# Minibinder variants against a Bacillota phosphatase domain

The target is a tyrosine specific protein phosphatases domain-containing protein from Bacillota.

Target sequence: MNVKIYSKKAIEELLNKADRLENTAVISFYDPPNVGSGRAKPVDYKGKTDMLFQVAVNDIDIEVLSEYGFTFESFFTEAEELAEFIKEAHSKNMDIICQCEYGQSRSAACAAAILEFYEKNGISIFADYRYYPNQVIFNKIYDALIK

Starting minibinder sequence: MPRRPGETRQERRLRILHALEDELEDYFENGEEPDFEEYMDGYAEEALDPDDEDDREFKRGLYEMGRVIYDRYRRQ

In silico complex, binder last:
Amino acid sequence: MNVKIYSKKAIEELLNKADRLENTAVISFYDPPNVGSGRAKPVDYKGKTDMLFQVAVNDIDIEVLSEYGFTFESFFTEAEELAEFIKEAHSKNMDIICQCEYGQSRSAACAAAILEFYEKNGISIFADYRYYPNQVIFNKIYDALIK
Amino acid sequence: MPRRPGETRQERRLRILHALEDELEDYFENGEEPDFEEYMDGYAEEALDPDDEDDREFKRGLYEMGRVIYDRYRRQ
């Protein structure tokens, strides 16, 4: 199982060149409408992937979570459903693409959680200076995976 | 922990994280359970250069992975 991280721009370029992402589960994070840059349109994966989990969640982290009206528990409640999606993709021996707007924070957090759970290798993402994994999203996905 | 000749930023971060992993493994194998925050504060103070921009950016990720690694060995 390969885990890859894509920005919106990078995945749209890939989708323009390919008819379909073969044997690939896609996890896509986009901004909710009317919050921050939440006017961004999500990537359209119609007809392009075997499995898709697409979720609206802001790139808000622990330092400012309460300022946006969230608790750790109330933020990103989709994490348990996402963990089931990840386990299904793994059971089918699929590759996983983690995608968010910039490919740096939300998608990196998801990739790190997957790699840590299955390979004890979250280190590879946290050591990579290109990425700034969102701590809340990482911990919620990882906690859901280990349940 | 000083940078080695020819070592990239990523190679240095990996070396710091793998050394942390090895040191925590040794503690738990010897039946010791250091206090997480006290231990990580000391590790970061010794391993990171506060005047190095990459080390300052890395510090948060170091603590996050440190918690994951610590809990991994504690559960064994």

Every structure described here, and every gain, loss or tie in binding, is a computed estimate rather than a measurement.

## Two binder helices against target I123 and F126

Judged against the starting design, the G61N/M65Y/V68I variant has a firmer predicted hold on the target. All three positions lie in binder helix 3. G61 only grazes target F126, whereas N61 rests against it and hydrogen bonds to the backbone of target F126 and Y131. Y65 keeps methionine's contact with target I123 and F126, and I68 trades target E116 for F126 while keeping F138. Fuller coverage of this hydrophobic patch and the new backbone bonds probably help, though the credit cannot be divided. All three changes are carried forward.

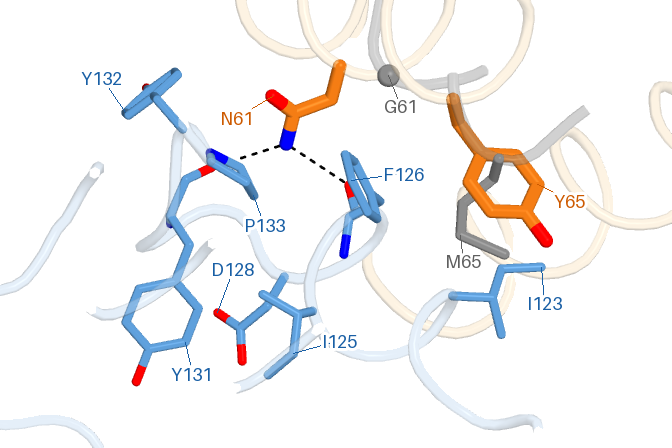
Binder changes M65Y and G61N near target I123, F126 and Y131, with old side chains gray, new ones orange and target residues blue. The close-ups each come from a single predicted structure, whose polar contacts are dashed; the text follows the consensus of the predictions, so the two can differ.

After L14I, in helix 1, predicted binding is worse than that of the best design so far. Leucine reaches target I123 and A127, but isoleucine touches only A127, and binder N61 loses its side-on contact with target F126. The two side chains are similarly hydrophobic, so shape may be what matters: isoleucine branches closer to the backbone. L14 stays.

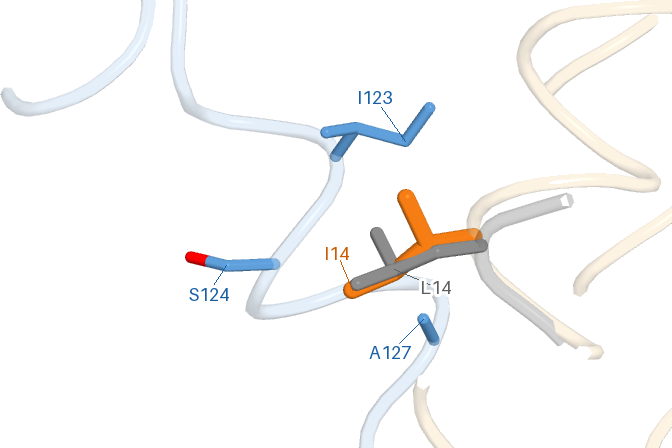
Binder change L14I beside target I123, S124 and A127.

The L14K/E64V variant brings a gain in predicted affinity. K14 gives up target A127 but lies along I123 and hydrogen bonds to S124, using both its hydrocarbon stem and its polar tip. In helix 3, V64 adds target F126 to the Q135 contact that glutamate made, putting a nonpolar group beside the aromatic ring. Binder R60 also gains contact with target Y132 and a hydrogen bond to the P133 backbone. Either change could be responsible, and both are kept.

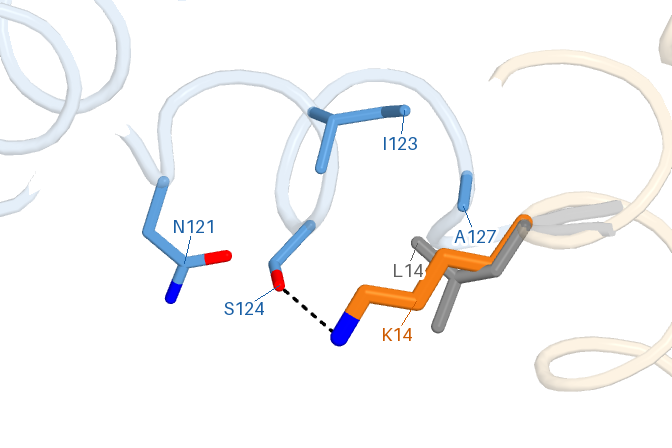
Binder change L14K among target N121, I123, S124 and A127.

Should R9W/V64Q/Y65E be adopted, the target is expected to be held far more weakly. The variant has no reliable modelled placement, so its contacts cannot be read. Beforehand, R9 in helix 1 makes no stable contact, while V64 and Y65 both cover target F126. Putting an amide and a charge over that ring is a plausible cause, and the variant is discarded.

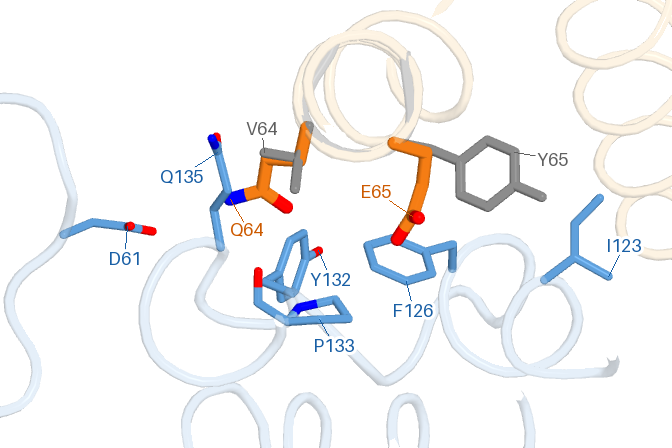
Binder changes Y65E and V64Q, laid onto the earlier design's pose, near target I123, F126 and Q135.

The predicted outcome for L17R/Y65L/R75Q, compared with the best design so far, is a large loss. In helix 1, R17 retains target I123 and A127 but loses F126, and brings a charge to a nonpolar surface. L65 keeps the tyrosine's partners and adds target A127. Late in helix 3, Q75 exchanges a salt bridge with target D143 for a hydrogen bond to Y142. Binder K14 and H18 both leave target I123, suggesting that helix 1 sits less well. None of the changes is kept.

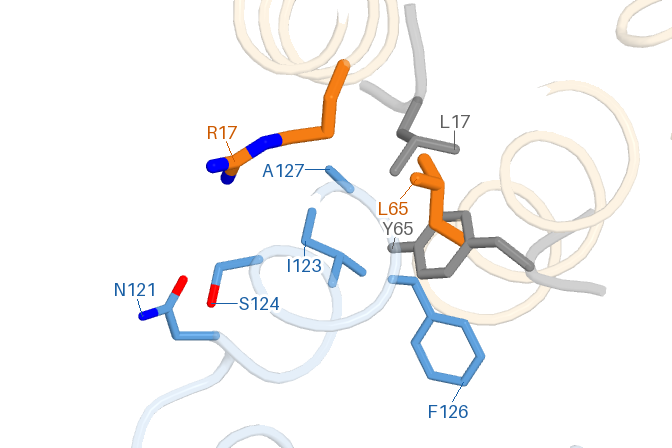
Binder changes L17R and Y65L around target I123, F126 and A127.

## The target loop from D128 to N134 and its flanks

Against the best design so far, the K14S/R60A/N61K variant has a much looser predicted hold. S14 is too short to do more than brush target I123 and A127, and the S124 hydrogen bond disappears. A60 forfeits arginine's salt bridge with target D61 and its contacts with Y132 and P133. K61 still bonds to the backbone of target F126 and Y131 and even adds that of D128, so the two shortened side chains are the likelier causes. The variant is dropped.

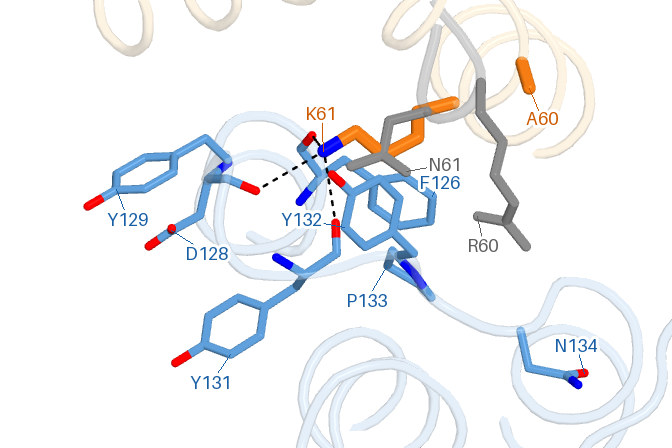
Binder changes N61K and R60A beside target F126, D128, Y131, Y132 and P133.

With N61Y/V64L/I68Y, modelled binding is far worse than that of the best design so far. Y61 meets target F126, Y132 and P133, but replaces asparagine's backbone hydrogen bonds with a bond to P133. L64 adds target F138, while Y68 leaves F126 and reaches N139 and Y142. Binder K14 loses its bond to target S124, and binder R60 loses Y132 and P133. The added bulk appears to shift the binder, and the new contacts do not compensate. The smaller residues remain.

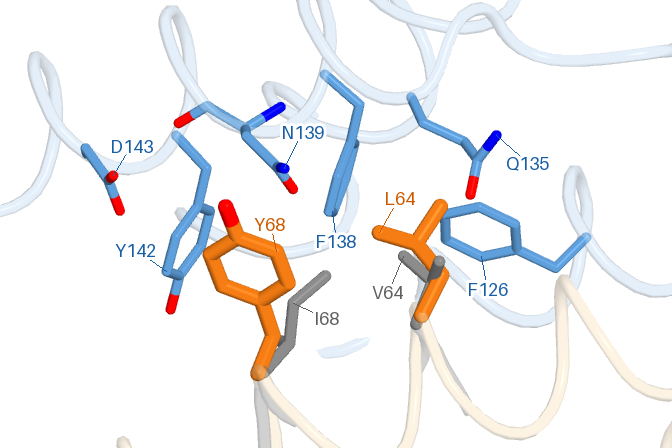
Binder changes I68Y and V64L near target F126, Q135, F138, N139 and Y142, with the old binder laid onto the new pose.

The R67E variant, altered in helix 3, shows a loss of predicted affinity. Arginine and glutamate both lie against target Q135, so the contacts do not explain the result. Charge reversal may matter near acidic residues such as target D61, but that is conjecture. R67 is retained.

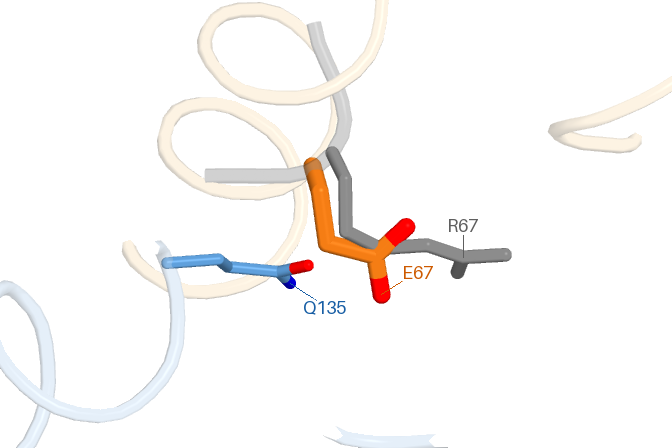
Binder change R67E next to target Q135.

Should Q10I be adopted, the target is predicted to be held about equally tightly. This helix 1 position moves from target A127 and D128 to Y129, and binder R13 gains a hydrogen bond to the target A127 backbone. One set of peripheral contacts seems to substitute for another, and Q10 stays.

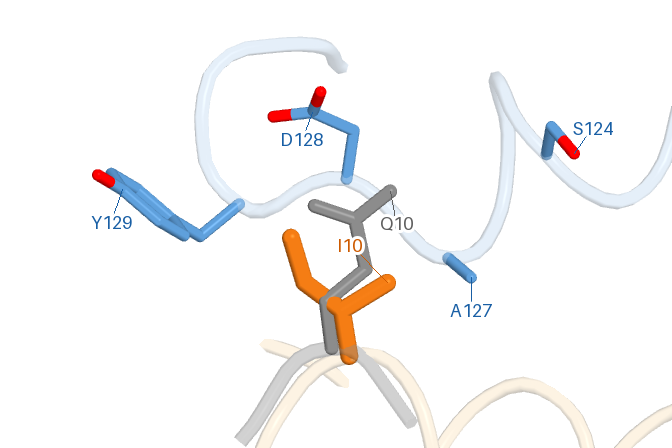
Binder change Q10I near target A127, D128 and Y129.

## Along binder helix 3

For L17M/F58M/I68R, the computed binding outcome is a large loss relative to the best design so far. M17 keeps all of leucine's partners, and M58 loses only a faint contact with target F126. R68 leaves that ring, keeping target F138 and extending to E116 and Y142, while binder K14 loses target I123 and S124. A long, charged side chain probably covers the F126 and F138 pair less well than isoleucine, although the methionines may contribute. The variant is set aside.

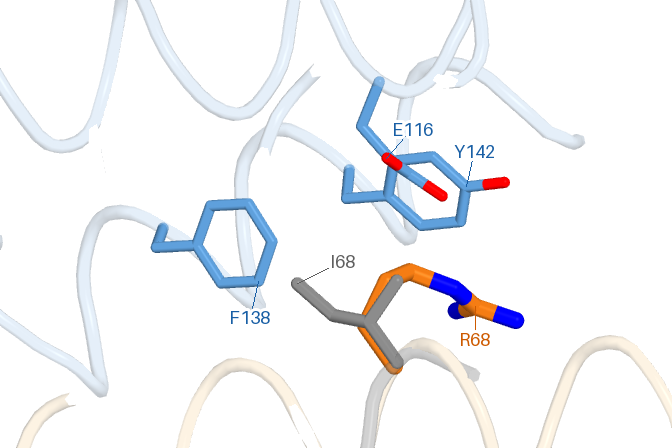
Binder change I68R near target E116, F138 and Y142, with the old binder laid onto the new pose.

Judged against the best design so far, the E21Q/V64R/R72Y variant's predicted hold is far looser. Position 21, in helix 1, has little contact before and no stable contact after. R64 abandons target F126 for a salt bridge with D61 and backbone bonds to Y132 and P133. Binder R60 meanwhile loses D61 and P133, so one arginine seems merely to displace the other. Y72 cannot keep the salt bridge to target E116 and scarcely reaches Y142. These changes are not adopted.

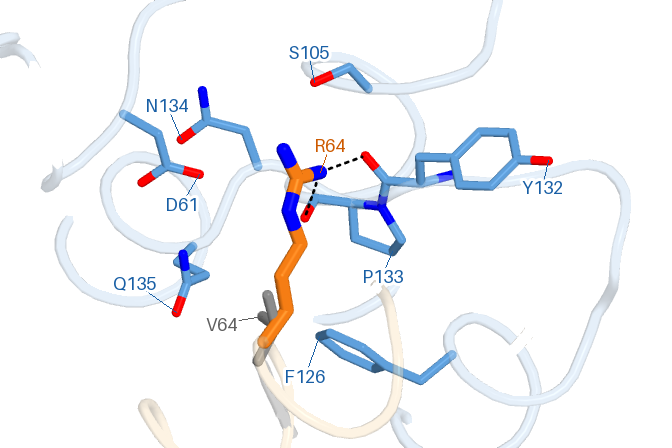
Binder change V64R among target D61, F126, Y132, P133 and Q135.

Predicted binding after E57D is better than that of the best design so far. E57 hardly meets target Y132, whereas D57 sits against it and forms a hydrogen bond, while binder R60 gives up its own contact with that tyrosine. The charge is unchanged, so the benefit probably comes from the shorter, less flexible side chain placing its carboxylate more suitably. This single change is carried forward.

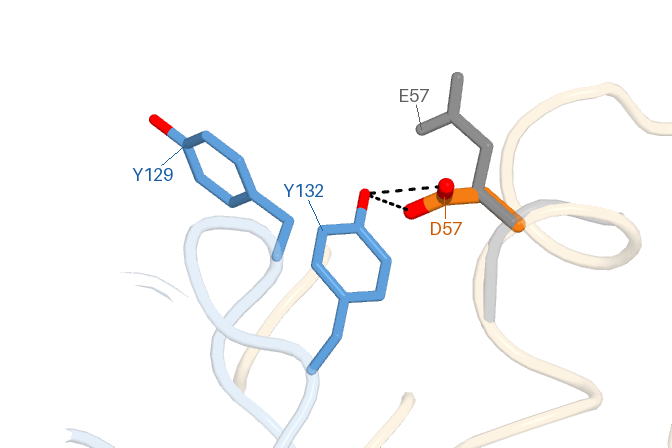
Binder change E57D beside target Y129 and Y132.

The R9E/N61D/I68K variant suffers a large loss of predicted affinity. R9 touches target Y129 in the best design so far, and E9 does not. The binder's new D61 touches target F126 but loses the backbone hydrogen bonds, as expected if they need a donor, which a carboxylate lacks. K68 leaves target F126 for Y142, much as arginine does. Binder K14 and D57 also lose their bonds to target S124 and Y132. The variant is discarded.

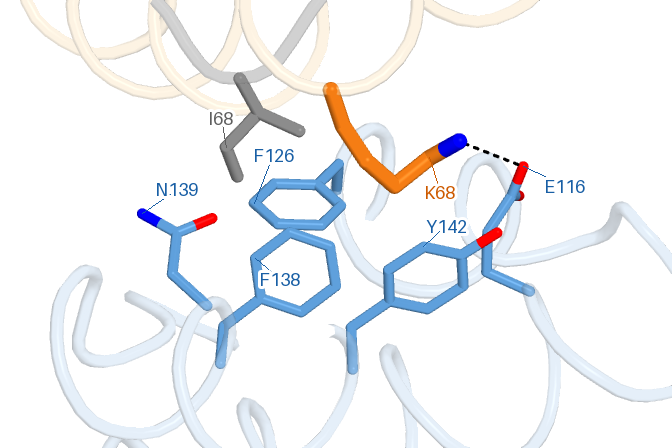
Binder change I68K near target E116, F126, F138 and Y142.

Should V64N/Y65M/I68A be adopted, the target is expected to be held more weakly. N64 keeps only target Q135 and A68 only F138, so both withdraw from F126. M65, the starting residue, retains the tyrosine's partners, while binder K14 slips from target I123 and S124 to A127. Thinner coverage of F126 is a reasonable explanation, and the earlier residues stay.

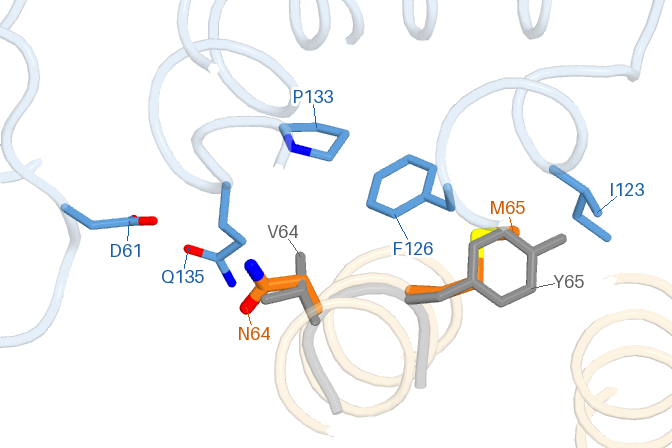
Binder changes V64N and Y65M around target I123, F126 and Q135.

## Binder helix 1 and target I123 to Y129

The predicted outcome for R9L/Q10L/R13L, with the best design so far as the comparison, is a large loss. L9 still meets target Y129, but L10 loses D128 and L13 loses Y129, leaving both on A127 alone. Binder K14 parts from target I123, and binder D57 from Y132. This edge may favor long polar side chains, and removing two arginines near target D128 could also weaken charge attraction. The leucines are not kept.

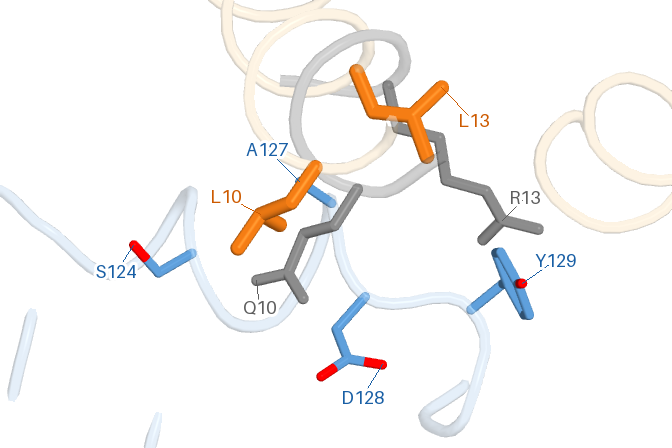
Binder changes Q10L and R13L near target A127, D128 and Y129.

Compared with the best design so far, the R13L/K14D/R72Y variant has a much looser predicted hold. Here L13 preserves contact with target A127 and Y129. The short D14 only skims target I123 and A127 and loses the S124 bond, while Y72 again forfeits the E116 salt bridge. Binder D57 also leaves target Y132. Each change removes a positive charge, so their effects are hard to separate, and none is adopted.

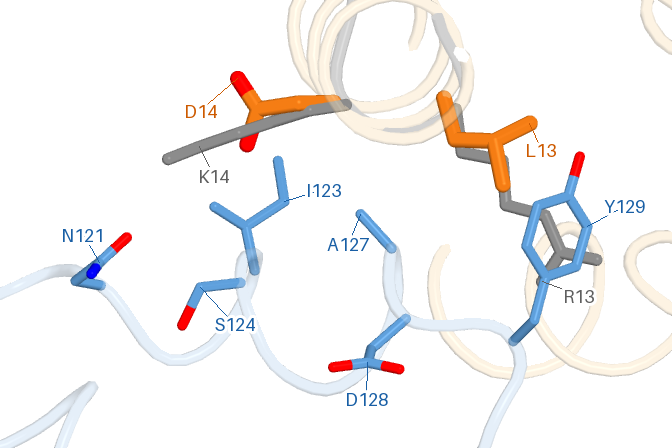
Binder changes R13L and K14D near target I123, S124, A127 and Y129.

After Q10I, now made with binder D57 present, predicted binding is on par with that of the best design so far. Isoleucine trades target A127 for Y129 and this time keeps D128, while binder K14 shifts from target I123 toward S124. The repeated tie suggests that position 10 tolerates either residue. Glutamine remains.

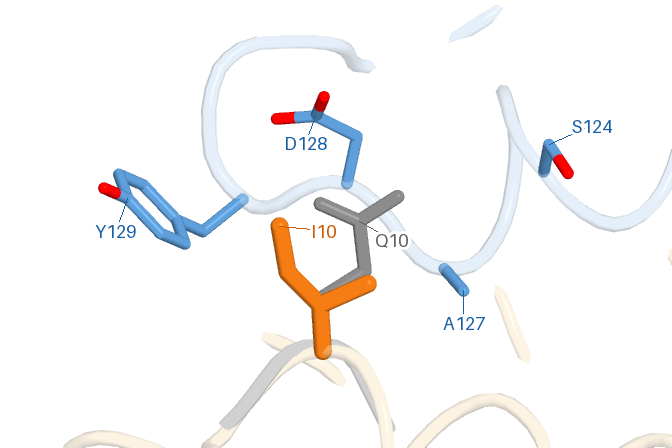
Binder change Q10I beside target S124, A127, D128 and Y129.

The R13V/L17M variant gives a large loss of predicted affinity. V13 keeps target A127 but falls short of Y129, while M17 again preserves leucine's contacts. Binder Q10 loses target D128, binder K14 loses I123, and binder D57 loses its bond to Y132. New contacts from binder D54 and F58 to target Y129 do not compensate. Losing arginine's reach or charge may be the cause, but L17M appears only in poorly performing variants and cannot be cleared. Neither change is kept.

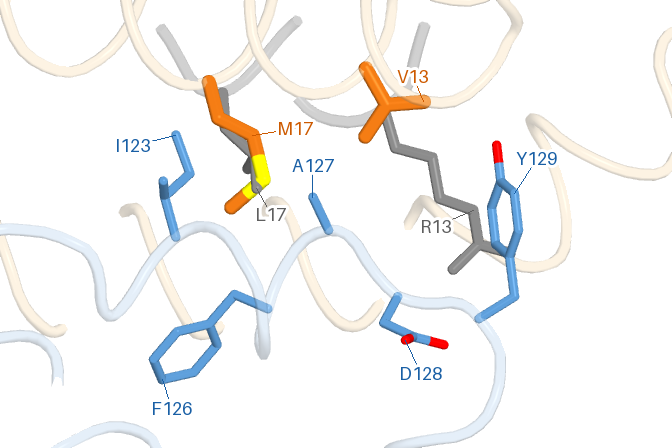
Binder changes L17M and R13V near target I123, F126, A127 and Y129.

## What the target wants from a binder

The best design overall carries L14K, E57D, G61N, E64V, M65Y and V68I. It is predicted to bind far better than the starting design, and its interface is modelled with confidence.

Final sequence: MPRRPGETRQERRKRILHALEDELEDYFENGEEPDFEEYMDGYAEEALDPDDEDDRDFKRNLYVYGRIIYDRYRRQ

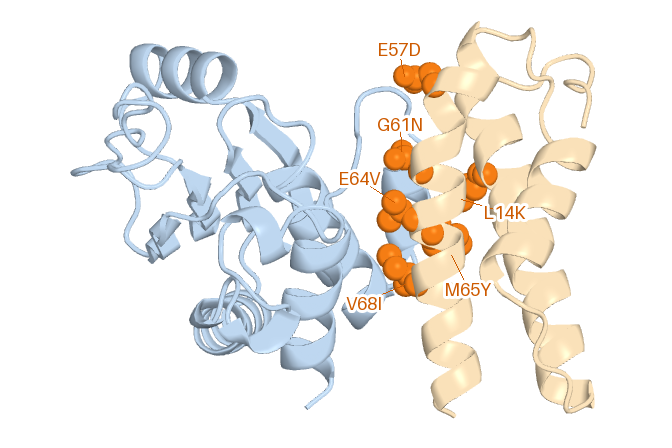
The final complex, with the target pale blue, the binder pale orange and side chains that differ from the start as orange spheres.

The predictions favor a hydrophobic center over target I123, F126, A127 and F138, supplied by binder L17, V64, Y65 and I68. Around it, they favor polar side chains of the appropriate length. Binder K14 lies along target I123 and bonds to S124, binder N61 bonds to the backbone of target F126 and Y131, and a short acid at binder position 57 engages target Y132. Binder R60 and R72 pair with target D61 and E116, while binder R13 spans target A127 and Y129. Position 10 accepts glutamine or isoleucine.

The predictions disfavor charges in the hydrophobic center, enlarging positions 61, 64 and 68 together, short side chains or isoleucine at 14, and glutamate at 67. Variants that replace R13, R60 or R72 also fare poorly. Most of these preferences are inferred from combined changes, since only L14I, R67E, Q10I and E57D are examined alone. Across the variants, new contacts seldom help predicted binding when they come at the expense of covering target F126 or of the polar bonds around it.